Substitutions in an antibody Fv modelled against an archaeal DUF357 protein

A tyrosine stood out from the helical surface that this antibody Fv was modelled to bind, with an aspartate and a phenylalanine beside it and lysines on either side. The target was a DUF357 domain-containing protein from unclassified Candidatus Micrarchaeota, possibly a single domain of it. All structures and outcomes described here were predicted by computer, and none was measured.

Target sequence: MFMVGEKERVEIDIKKFHESMEGLPIGEREKLAVLTAKKYCSDAEYFLKKGEIFTAFGSIAYAHGLLDAIVKYKD

Starting design: VH: EVKLLESGPGLVAPSESLSITCTISGFPLALYAISWIRQPPGKGLEWLGVILQTSIPDFNSLFKSRLSITRDNSKSQVFLEMDSLQTDDTAMYYCAKINDAGAIDYWGQGTSVTVSS VL: EIVMTQSPKFMSTSIGDRVNITCKATQNVEEYVTWYQQKPGQSPQALIFLASNRFTGVPARFTGSGSGTDFTLTINNVKSEDLADYFCLQDKHSPDTFGSGTKLEIK

Computed backbone of the complex, before any changes:
């Protein structure tokens, strides 16, 4: 199934999160949600470093979910 | 200017509990993890644990049964609680900031705790 | 628990000298080593993170190298203000663990 993929998938998702944040215009009403997404990305980085891949994946998936909601409803 | 300041009881009797407050300024506590470290007299540094940005703690297993670490972002404070102190818990206690690269970058000045009857 | 073994434990050196301080980990910690300086009566100050990157404001005469299990802090052109204890920290594996320390004295 995923021989080398799980850790690498988490690493890619963390990288994509940072890339998405670089170009994101942030309005006043999105500030709390963006803050929360950043916290979960930081948790993912911590758990990834410690080798807790399942927990890291959950954290970064949640961060992306928050970011997707912001982008989808920005208009 | 980044600052961390520990405030604790100074002297604690054996079997009692320790409470230390870390008050921070110069950075938004909500965005950073905070570690706790101690240094017994004449000995090396011991990592106690960390409180993550989401308020999830991770503890050194040697101390986990006796430790609680919590945060209050609205007060810019992190709290260390330790139960059942003994004389070998005598140490300088530090809180420290973890930066965006995941490394401890700023340490507090430390607070001395002596456990003595 | 990962043991970080530092050497030397004590070093006496002269101003202008080059000093090497090593940390050896009992397991692979990749690049996740940070070096600290603790001057007498002070709290630790960060020098090097991720094995080789200087923190902002750290003089260029401090350099770090290594990966995996063997790490070196090098102090070039030692100055009188370098009188301190030096130690490493690994944070790859929980619990985070510190090196045993090196006391640097200036002749």
């Amino acid at each position: 199934m995923f021989m080398v993929g799980e850790k690498e998938r988490v690493e890619i998702d963390i990288k994509k999160f940072h890339e998405s944040m670089e170009g994101l215009p942030i309005g006043e009403r999105e500030k709390l949600a963006v803050l929360t997404a950043k916290k979960y990305c930081s948790d993912a980085e911590y758990f990834l470093k410690k080798g807790e891949i399942f927990t890291a994946f959950g954290s970064i998936a949640y961060a992306h979910g928050l970011l997707d909601a912001i982008v989808k409803y920005k208009d | 200017e980044v600052k961390l300041l520990e405030s604790g009881p100074g002297l604690v009797a054996p079997s009692e509990s320790l409470s230390i407050t870390c008050t921070i300024s110069g950075f938004p506590l909500a965005l950073y993890a905070i570690s706790w470290i101690r240094q017994p007299p004449g000995k090396g540094l011991e990592w106690l644990g960390v409180i993550l940005q989401t308020s999830i703690p991770d503890f050194n297993s040697l101390f986990k049964s006796r430790l609680s670490i919590t945060r209050d972002n609205s007060k810019s404070q992190v709290f260390l609680e330790m139960d059942s102190l003994q004389t070998d818990d005598t140490a300088m206690y530090y809180c420290a900031k973890i930066n965006d690269a995941g490394a401890i970058d700023y340490w507090g000045q430390g607070t001395s705790v002596t456990v003595s009857s | 628990e990962i043991v970080m073994t530092q050497s030397p434990k004590f070093m006496s050196t002269s101003i202008g000298d080059r000093v090497n301080i090593t940390c050896k980990a009992t397991q692979n910690v990749e690049e996740y080593v940070t070096w600290y300086q603790q001057k007498p009566g002070q709290s630790p100050q960060a020098l090097i993170f991720l094995a080789s990157n200087r923190f902002t404001g750290v003089p260029a005469r401090f350099t770090g190298s290594g990966s995996g299990t063997d790490f070196t802090l090098t102090i070039n052109n030692v100055k009188s203000e370098d009188l301190a204890d030096y130690f490493c920290l690994q944070d790859k594996h929980s619990p985070d663990t510190f090196g045993s320390g090196t006391k640097l004295e200036i002749k």

Binder residues carry the prefix H: or L: for the heavy or light chain, and target residues carry none. Numbering runs sequentially along each chain and follows no antibody scheme.

In the starting model, the tyrosine, Tyr46, was met by H:Val50, H:Leu52 and H:Asp58 of CDR-H2. The same loop reached Ser42 and Asp43 through H:Gln53 and H:Thr54, while H:Leu31 of CDR-H1 lay against Leu35. The light chain gathered around Lys49 and Lys50. Each variant was made from, and compared with, the best design up to that point, called the working design.

The first variant combined H:L52H, L:Y32F and L:D96S, and predicted affinity fell sharply. H:Leu52 had rested against Asp43, Tyr46 and Phe47, L:Tyr32 of CDR-L1 against Lys49, and L:Asp96 of CDR-L3 had formed a salt bridge with Lys50. The variant could not be placed reliably on the target. A more polar residue against the aromatic rings and the removal of a charge partner were both plausible costs, but they could not be separated.

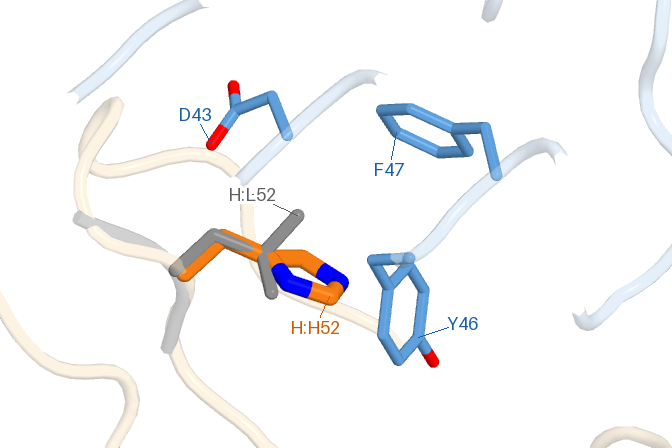
H:L52H laid onto the earlier design's pose near Asp43, Tyr46 and Phe47, with the old side chain in gray, the new one in orange and target residues in blue. Throughout, dashed lines are the polar contacts of just the one model drawn; a bond that most other predictions lack is treated as absent in the text.

With H:I56A, predicted affinity stayed about level. The CDR-H2 isoleucine had only grazed Asp43 and Phe47, and alanine kept a faint contact with Asp43, while L:Lys92 settled against Lys49 elsewhere. The larger side chain seemed to contribute little. The starting sequence remained the working design.

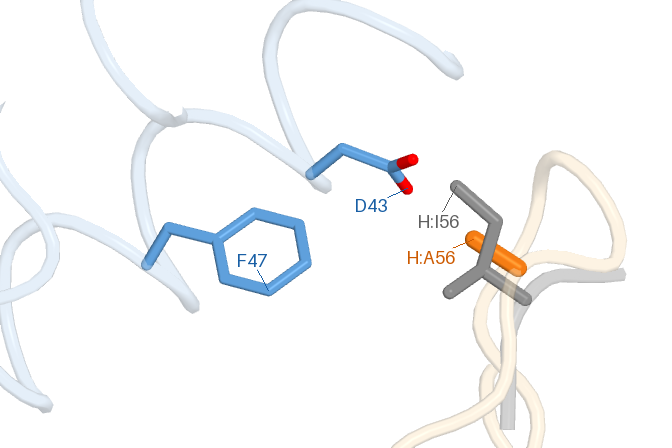
H:I56A beside the target's Asp43 and Phe47.

H:V50T also left predicted affinity essentially unchanged. Threonine has the shape of valine, with a hydroxyl in place of one methyl, and it only brushed Tyr46 where valine had packed against it. This contact could apparently be loosened at little cost. The substitution was not retained.

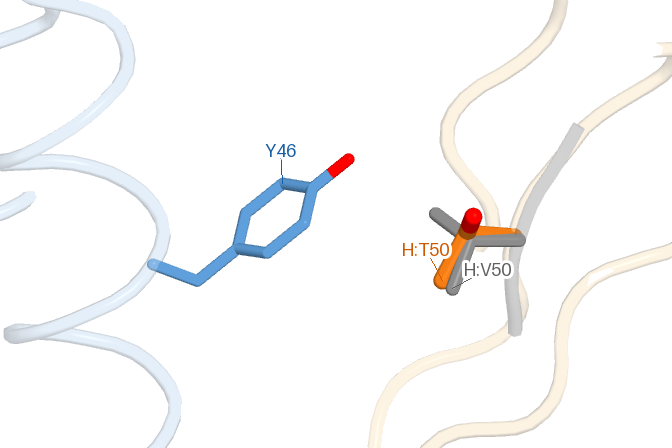
H:V50T next to the target's Tyr46.

Together, H:L31Y, H:I56Y and L:S94N made no appreciable difference to predicted affinity. H:Tyr31 lay against Leu35 as leucine had, H:Tyr56 made firmer contact with Phe47, and L:Asn94 of CDR-L3 stayed as marginal to Lys50 as serine had been. These positions seemed to have room for larger residues, but the set brought no net benefit and was dropped.

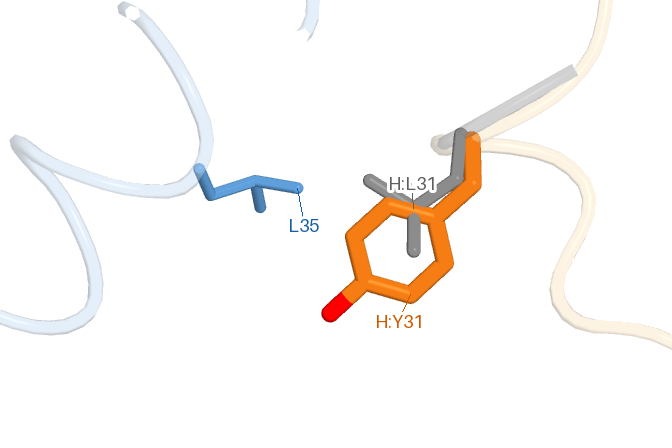
H:L31Y with the target's Leu35.

Predicted affinity fell with H:T54R. Threonine had fitted against Lys39, Tyr40 and Asp43, hydrogen bonding to the aspartate. Arginine kept those neighbours, formed a salt bridge with Asp43 and hydrogen bonded to Tyr40, so the contacts alone did not explain the decline. One possibility was that a long, flexible side chain suited this spot less well than a compact one, despite its complementary charge.

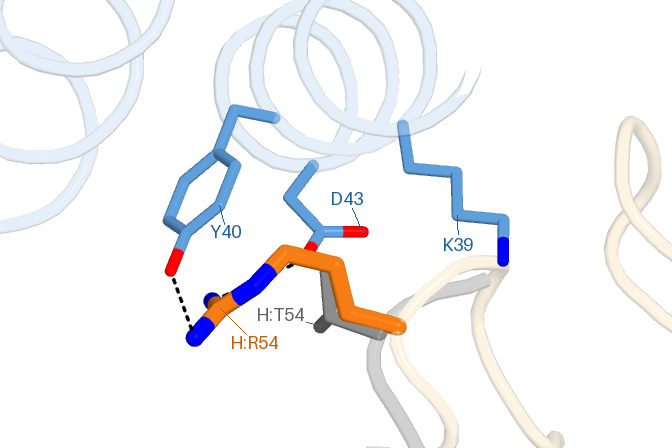
H:T54R among the target's Lys39, Tyr40 and Asp43.

H:D58T had little effect on predicted affinity and was not carried forward. Aspartate had both packed against Tyr46 and hydrogen bonded to it, whereas threonine kept only the hydrogen bond. A neutral polar partner therefore appeared to serve the tyrosine about as well as a charged one.

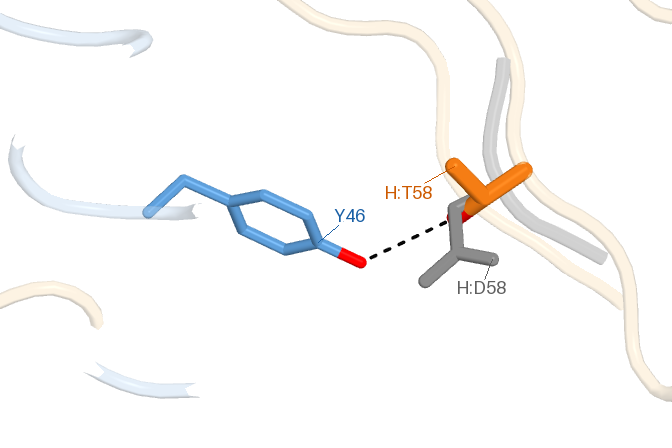
H:D58T beside the target's Tyr46.

When H:Q53E, L:D91P and L:K92R were combined, predicted affinity dropped steeply, and no dependable complex emerged. H:Gln53 had lain against Lys39 and Ser42, hydrogen bonding to the serine. In CDR-L3, L:Asp91 had made a salt bridge with Lys49 and a backbone hydrogen bond to Lys50, and L:Lys92 had bonded to the backbone of Lys49 while sitting near the like-charged Lys7. Proline removed an acid and constrained the loop, glutamate brought negative charge towards Asp43, and arginine preserved the positive charge by Lys7. Any of these might have contributed.

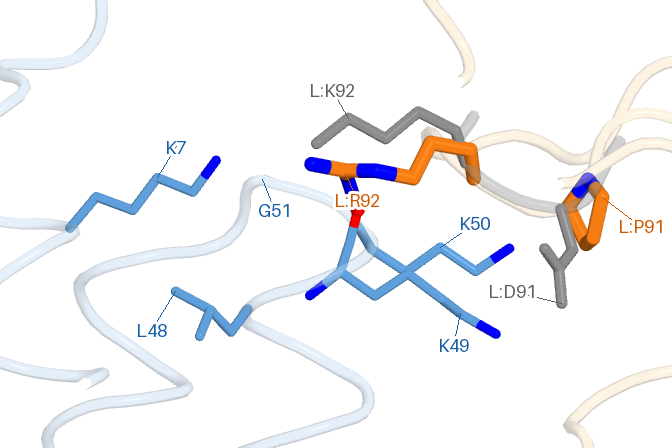
L:K92R and L:D91P with the target's Lys7, Leu48, Lys49, Lys50 and Gly51.

The substitution H:A30Y lowered predicted affinity. Alanine in CDR-H1 had scarcely reached Lys39, while tyrosine packed against both Leu35 and Lys39. However, the neighbouring H:Leu31 lost its own contact with Leu35, which suggested that the ring had displaced an existing interaction and offered a poorer one in exchange.

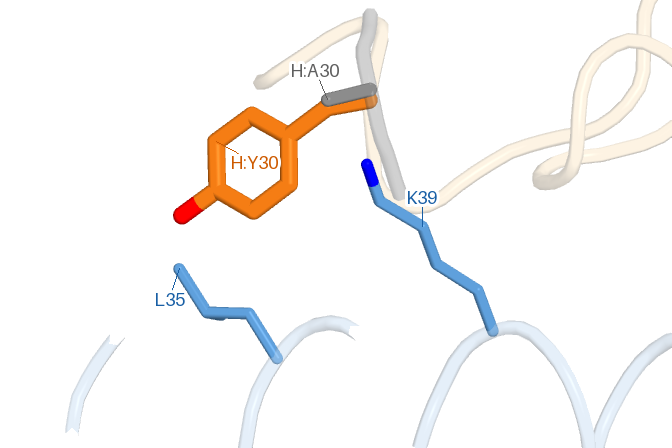
H:A30Y near the target's Leu35 and Lys39.

For H:S55D, predicted affinity held steady. Neither serine nor aspartate at this CDR-H2 position made lasting contact with the target, so the added charge had no evident partner. The working design was still the starting sequence.

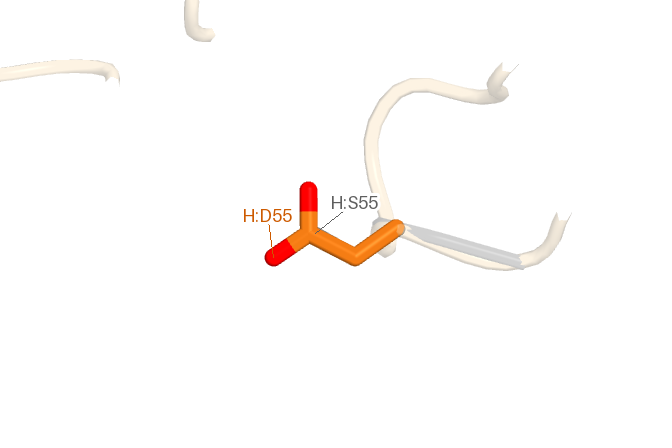
H:S55D, with no target residue close enough to be drawn.

H:Q53L raised predicted affinity. Leucine kept the packing against Lys39 and Ser42 but gave up the hydrogen bond that glutamine had made to the serine. New backbone hydrogen bonds joined both H:Leu53 and H:Thr54 to Asp43. The hydrocarbon stem of a lysine can be a good partner for a nonpolar side chain, and leucine may have seated the loop so that its main chain could engage the aspartate. This variant became the working design.

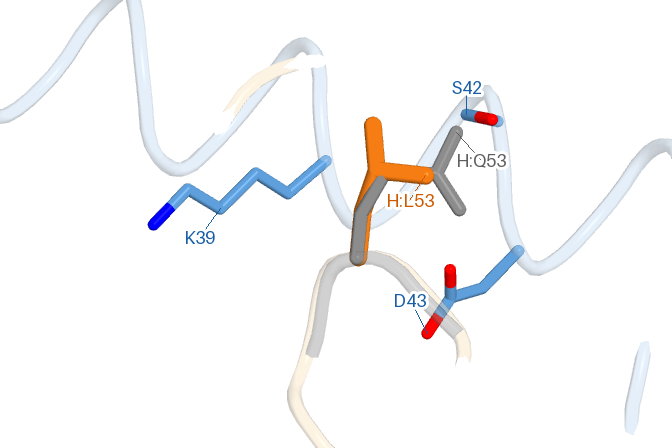
H:Q53L with the target's Lys39, Ser42 and Asp43.

On that background, H:L52F, L:Y32R and L:D91Q brought a large fall in predicted affinity. The binding arrangement became too uncertain to show what replaced the contacts of H:Leu52 with Asp43, Tyr46 and Phe47, or those of L:Tyr32 and L:Asp91 with Lys49. Phenylalanine may have crowded the target's rings. The light-chain substitutions also added a positive charge and removed a negative one beside Lys49, a plausible source of repulsion.

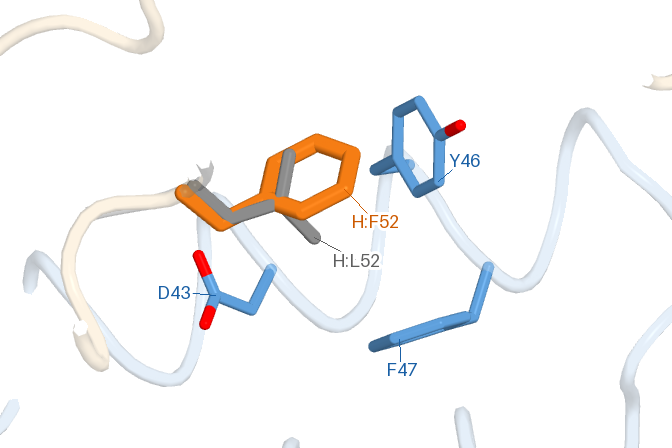
H:L52F laid onto the earlier design's pose beside Asp43, Tyr46 and Phe47.

The next variant carried H:L31V, H:L53P and H:D58H, and its predicted affinity was far lower. H:Val31 kept Leu35, reached Lys38 and formed a backbone hydrogen bond to Ser42, while H:Ala30 gained contact with Leu35 and L:Asp91 packed against Lys49. H:Pro53 still lay against Lys39 and Ser42, but proline has no backbone amide hydrogen to donate, and the main-chain bonds from positions 53 and 54 to Asp43 disappeared. H:His58 touched Tyr46 without hydrogen bonding to it. The lost bonds may have outweighed the new contacts, although no substitution could be singled out.

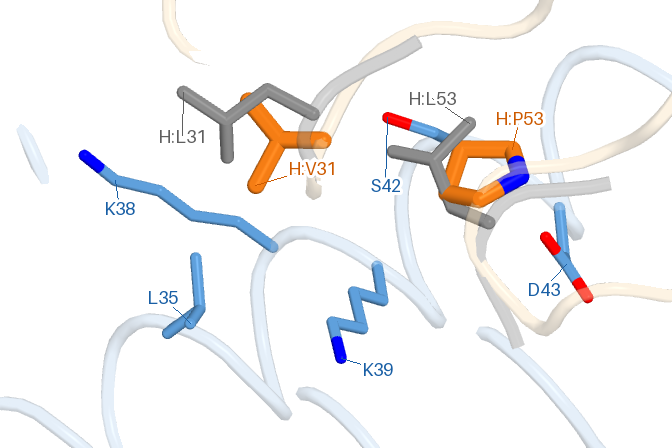
H:L53P and H:L31V with the target's Leu35, Lys38, Lys39, Ser42 and Asp43.

Predicted affinity fell heavily with H:V50E, H:L53V and L:Y32M, and the model gave no trustworthy placement. The original residues had packed against Tyr46, against Lys39 and Ser42, and against Lys49, respectively. Glutamate introduced a charge at a nonpolar contact, valine shortened the side chain at position 53, and methionine removed a ring from beside the lysine. Their individual effects remained unknown.

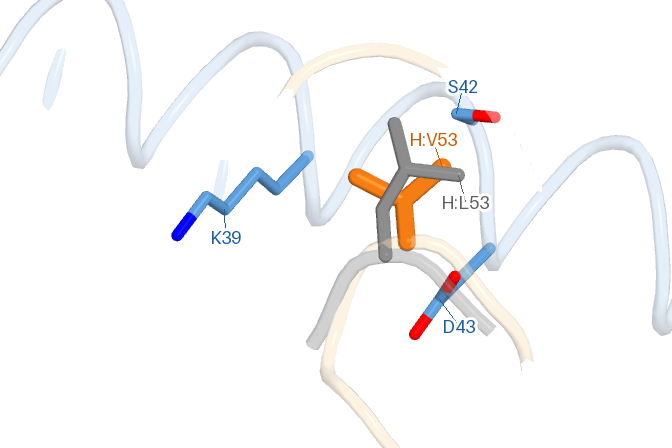
H:L53V near the target's Lys39, Ser42 and Asp43.

H:T54N alone produced a large fall in predicted affinity. Asparagine preserved both the side-chain and backbone hydrogen bonds to Asp43 and still packed against it and Tyr40, but it lost contact with Lys39. That was a modest visible change for so large an effect. Since arginine had kept Lys39 and also done worse, the more consistent inference was that this position favored the compact, branched shape of threonine, and that bonding to Asp43 was insufficient by itself.

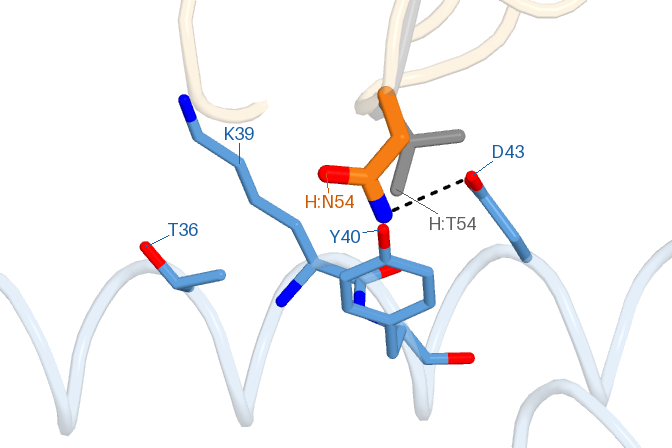
H:T54N among the target's Thr36, Lys39, Tyr40 and Asp43.

With H:V50I, H:L53I and H:G102D, predicted affinity declined. H:Ile50 kept the contact with Tyr46. In CDR-H3, H:Asp102 formed a salt bridge with Lys49 in place of glycine's backbone hydrogen bond, and L:Asp91 gained a backbone bond to that lysine. H:Ile53 retained Lys39 but lost Ser42, and the backbone bonds from positions 53 and 54 to Asp43 vanished. Branching nearer the main chain may have unsettled the fit that leucine allowed, though the accompanying substitutions left this uncertain.

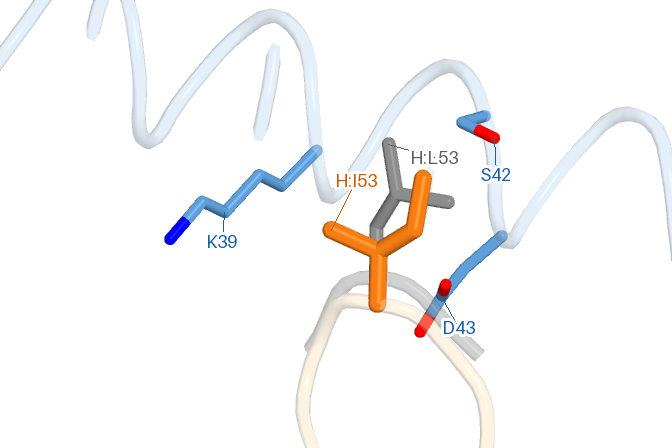
H:L53I with the target's Lys39, Ser42 and Asp43.

H:I56A, now made alongside H:Leu53, left predicted affinity much as it was. Alanine, like isoleucine, made only glancing contact with Asp43 and Phe47, consistent with a peripheral position. The working design kept its isoleucine.

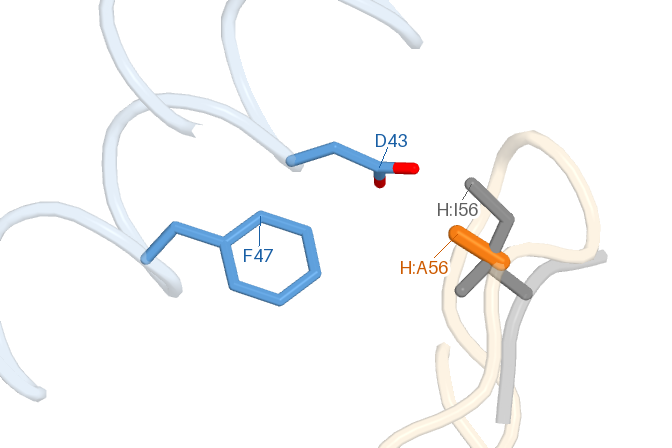
H:I56A near the target's Asp43 and Phe47.

Predicted affinity rose when H:I98S, H:A101E and H:A103S were introduced together, and all were carried forward. None of these CDR-H3 positions contacted the target consistently before or after, so direct contacts did not explain the gain. The more polar residues may have altered the loop's conformation, or the glutamate may have complemented the lysine-rich surface from a distance, but neither idea was tested separately.

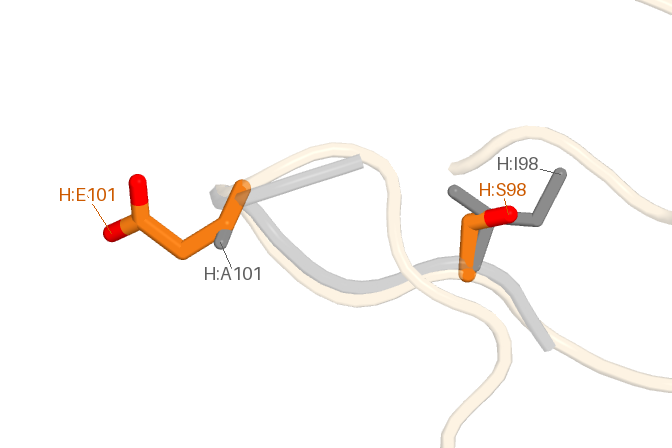
H:I98S and H:A101E, with no target residue close enough to be drawn.

This variant was the best design overall. It differed from the start by H:Q53L, H:I98S, H:A101E and H:A103S, its predicted affinity was far higher, and its interface was modelled with confidence.

Final design: VH: EVKLLESGPGLVAPSESLSITCTISGFPLALYAISWIRQPPGKGLEWLGVILLTSIPDFNSLFKSRLSITRDNSKSQVFLEMDSLQTDDTAMYYCAKSNDEGSIDYWGQGTSVTVSS VL: EIVMTQSPKFMSTSIGDRVNITCKATQNVEEYVTWYQQKPGQSPQALIFLASNRFTGVPARFTGSGSGTDFTLTINNVKSEDLADYFCLQDKHSPDTFGSGTKLEIK

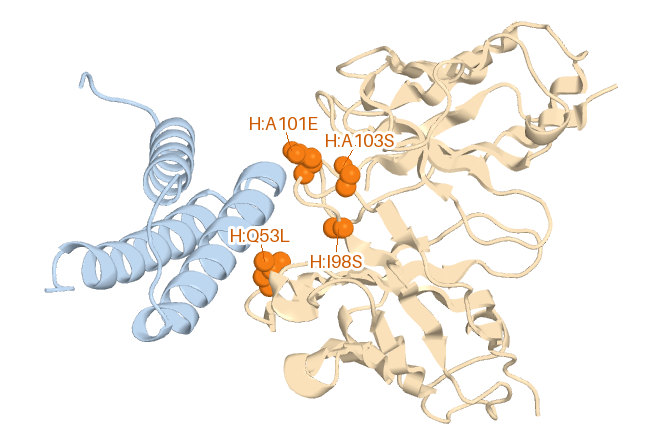
The final complex, with the target in pale blue, the binder in pale orange and side chains that differ from the start as orange spheres.

Taken together, the predictions favored a binder that fitted CDR-H2 closely around Asp43 and Tyr46. The clearest preferences were for leucine at H:53, against Lys39 and Ser42, and threonine at H:54, with the backbone of both bonded to Asp43. Leucine at H:52 covered Tyr46 and Phe47, supported by a small residue at H:50 and a hydrogen-bonding one at H:58, while leucine at H:31 met Leu35. Towards Lys49 and Lys50, the best models kept tyrosine at L:32 and aspartates at L:91 and L:96. These residues and H:Leu52 were changed only in combinations, so their individual importance remained an inference. The more polar CDR-H3 was likewise favored only as a set.

The predictions argued against arginine or asparagine at H:54 and a bulky ring at H:30, and less directly against proline or β-branched residues at H:53 and the removal of acids facing the lysines. Positions H:55 and H:56 tolerated the changes tried but offered no gain. Extra contacts, even salt bridges, did not reliably raise predicted affinity, and the favored designs preserved the close fit of the loop at Asp43.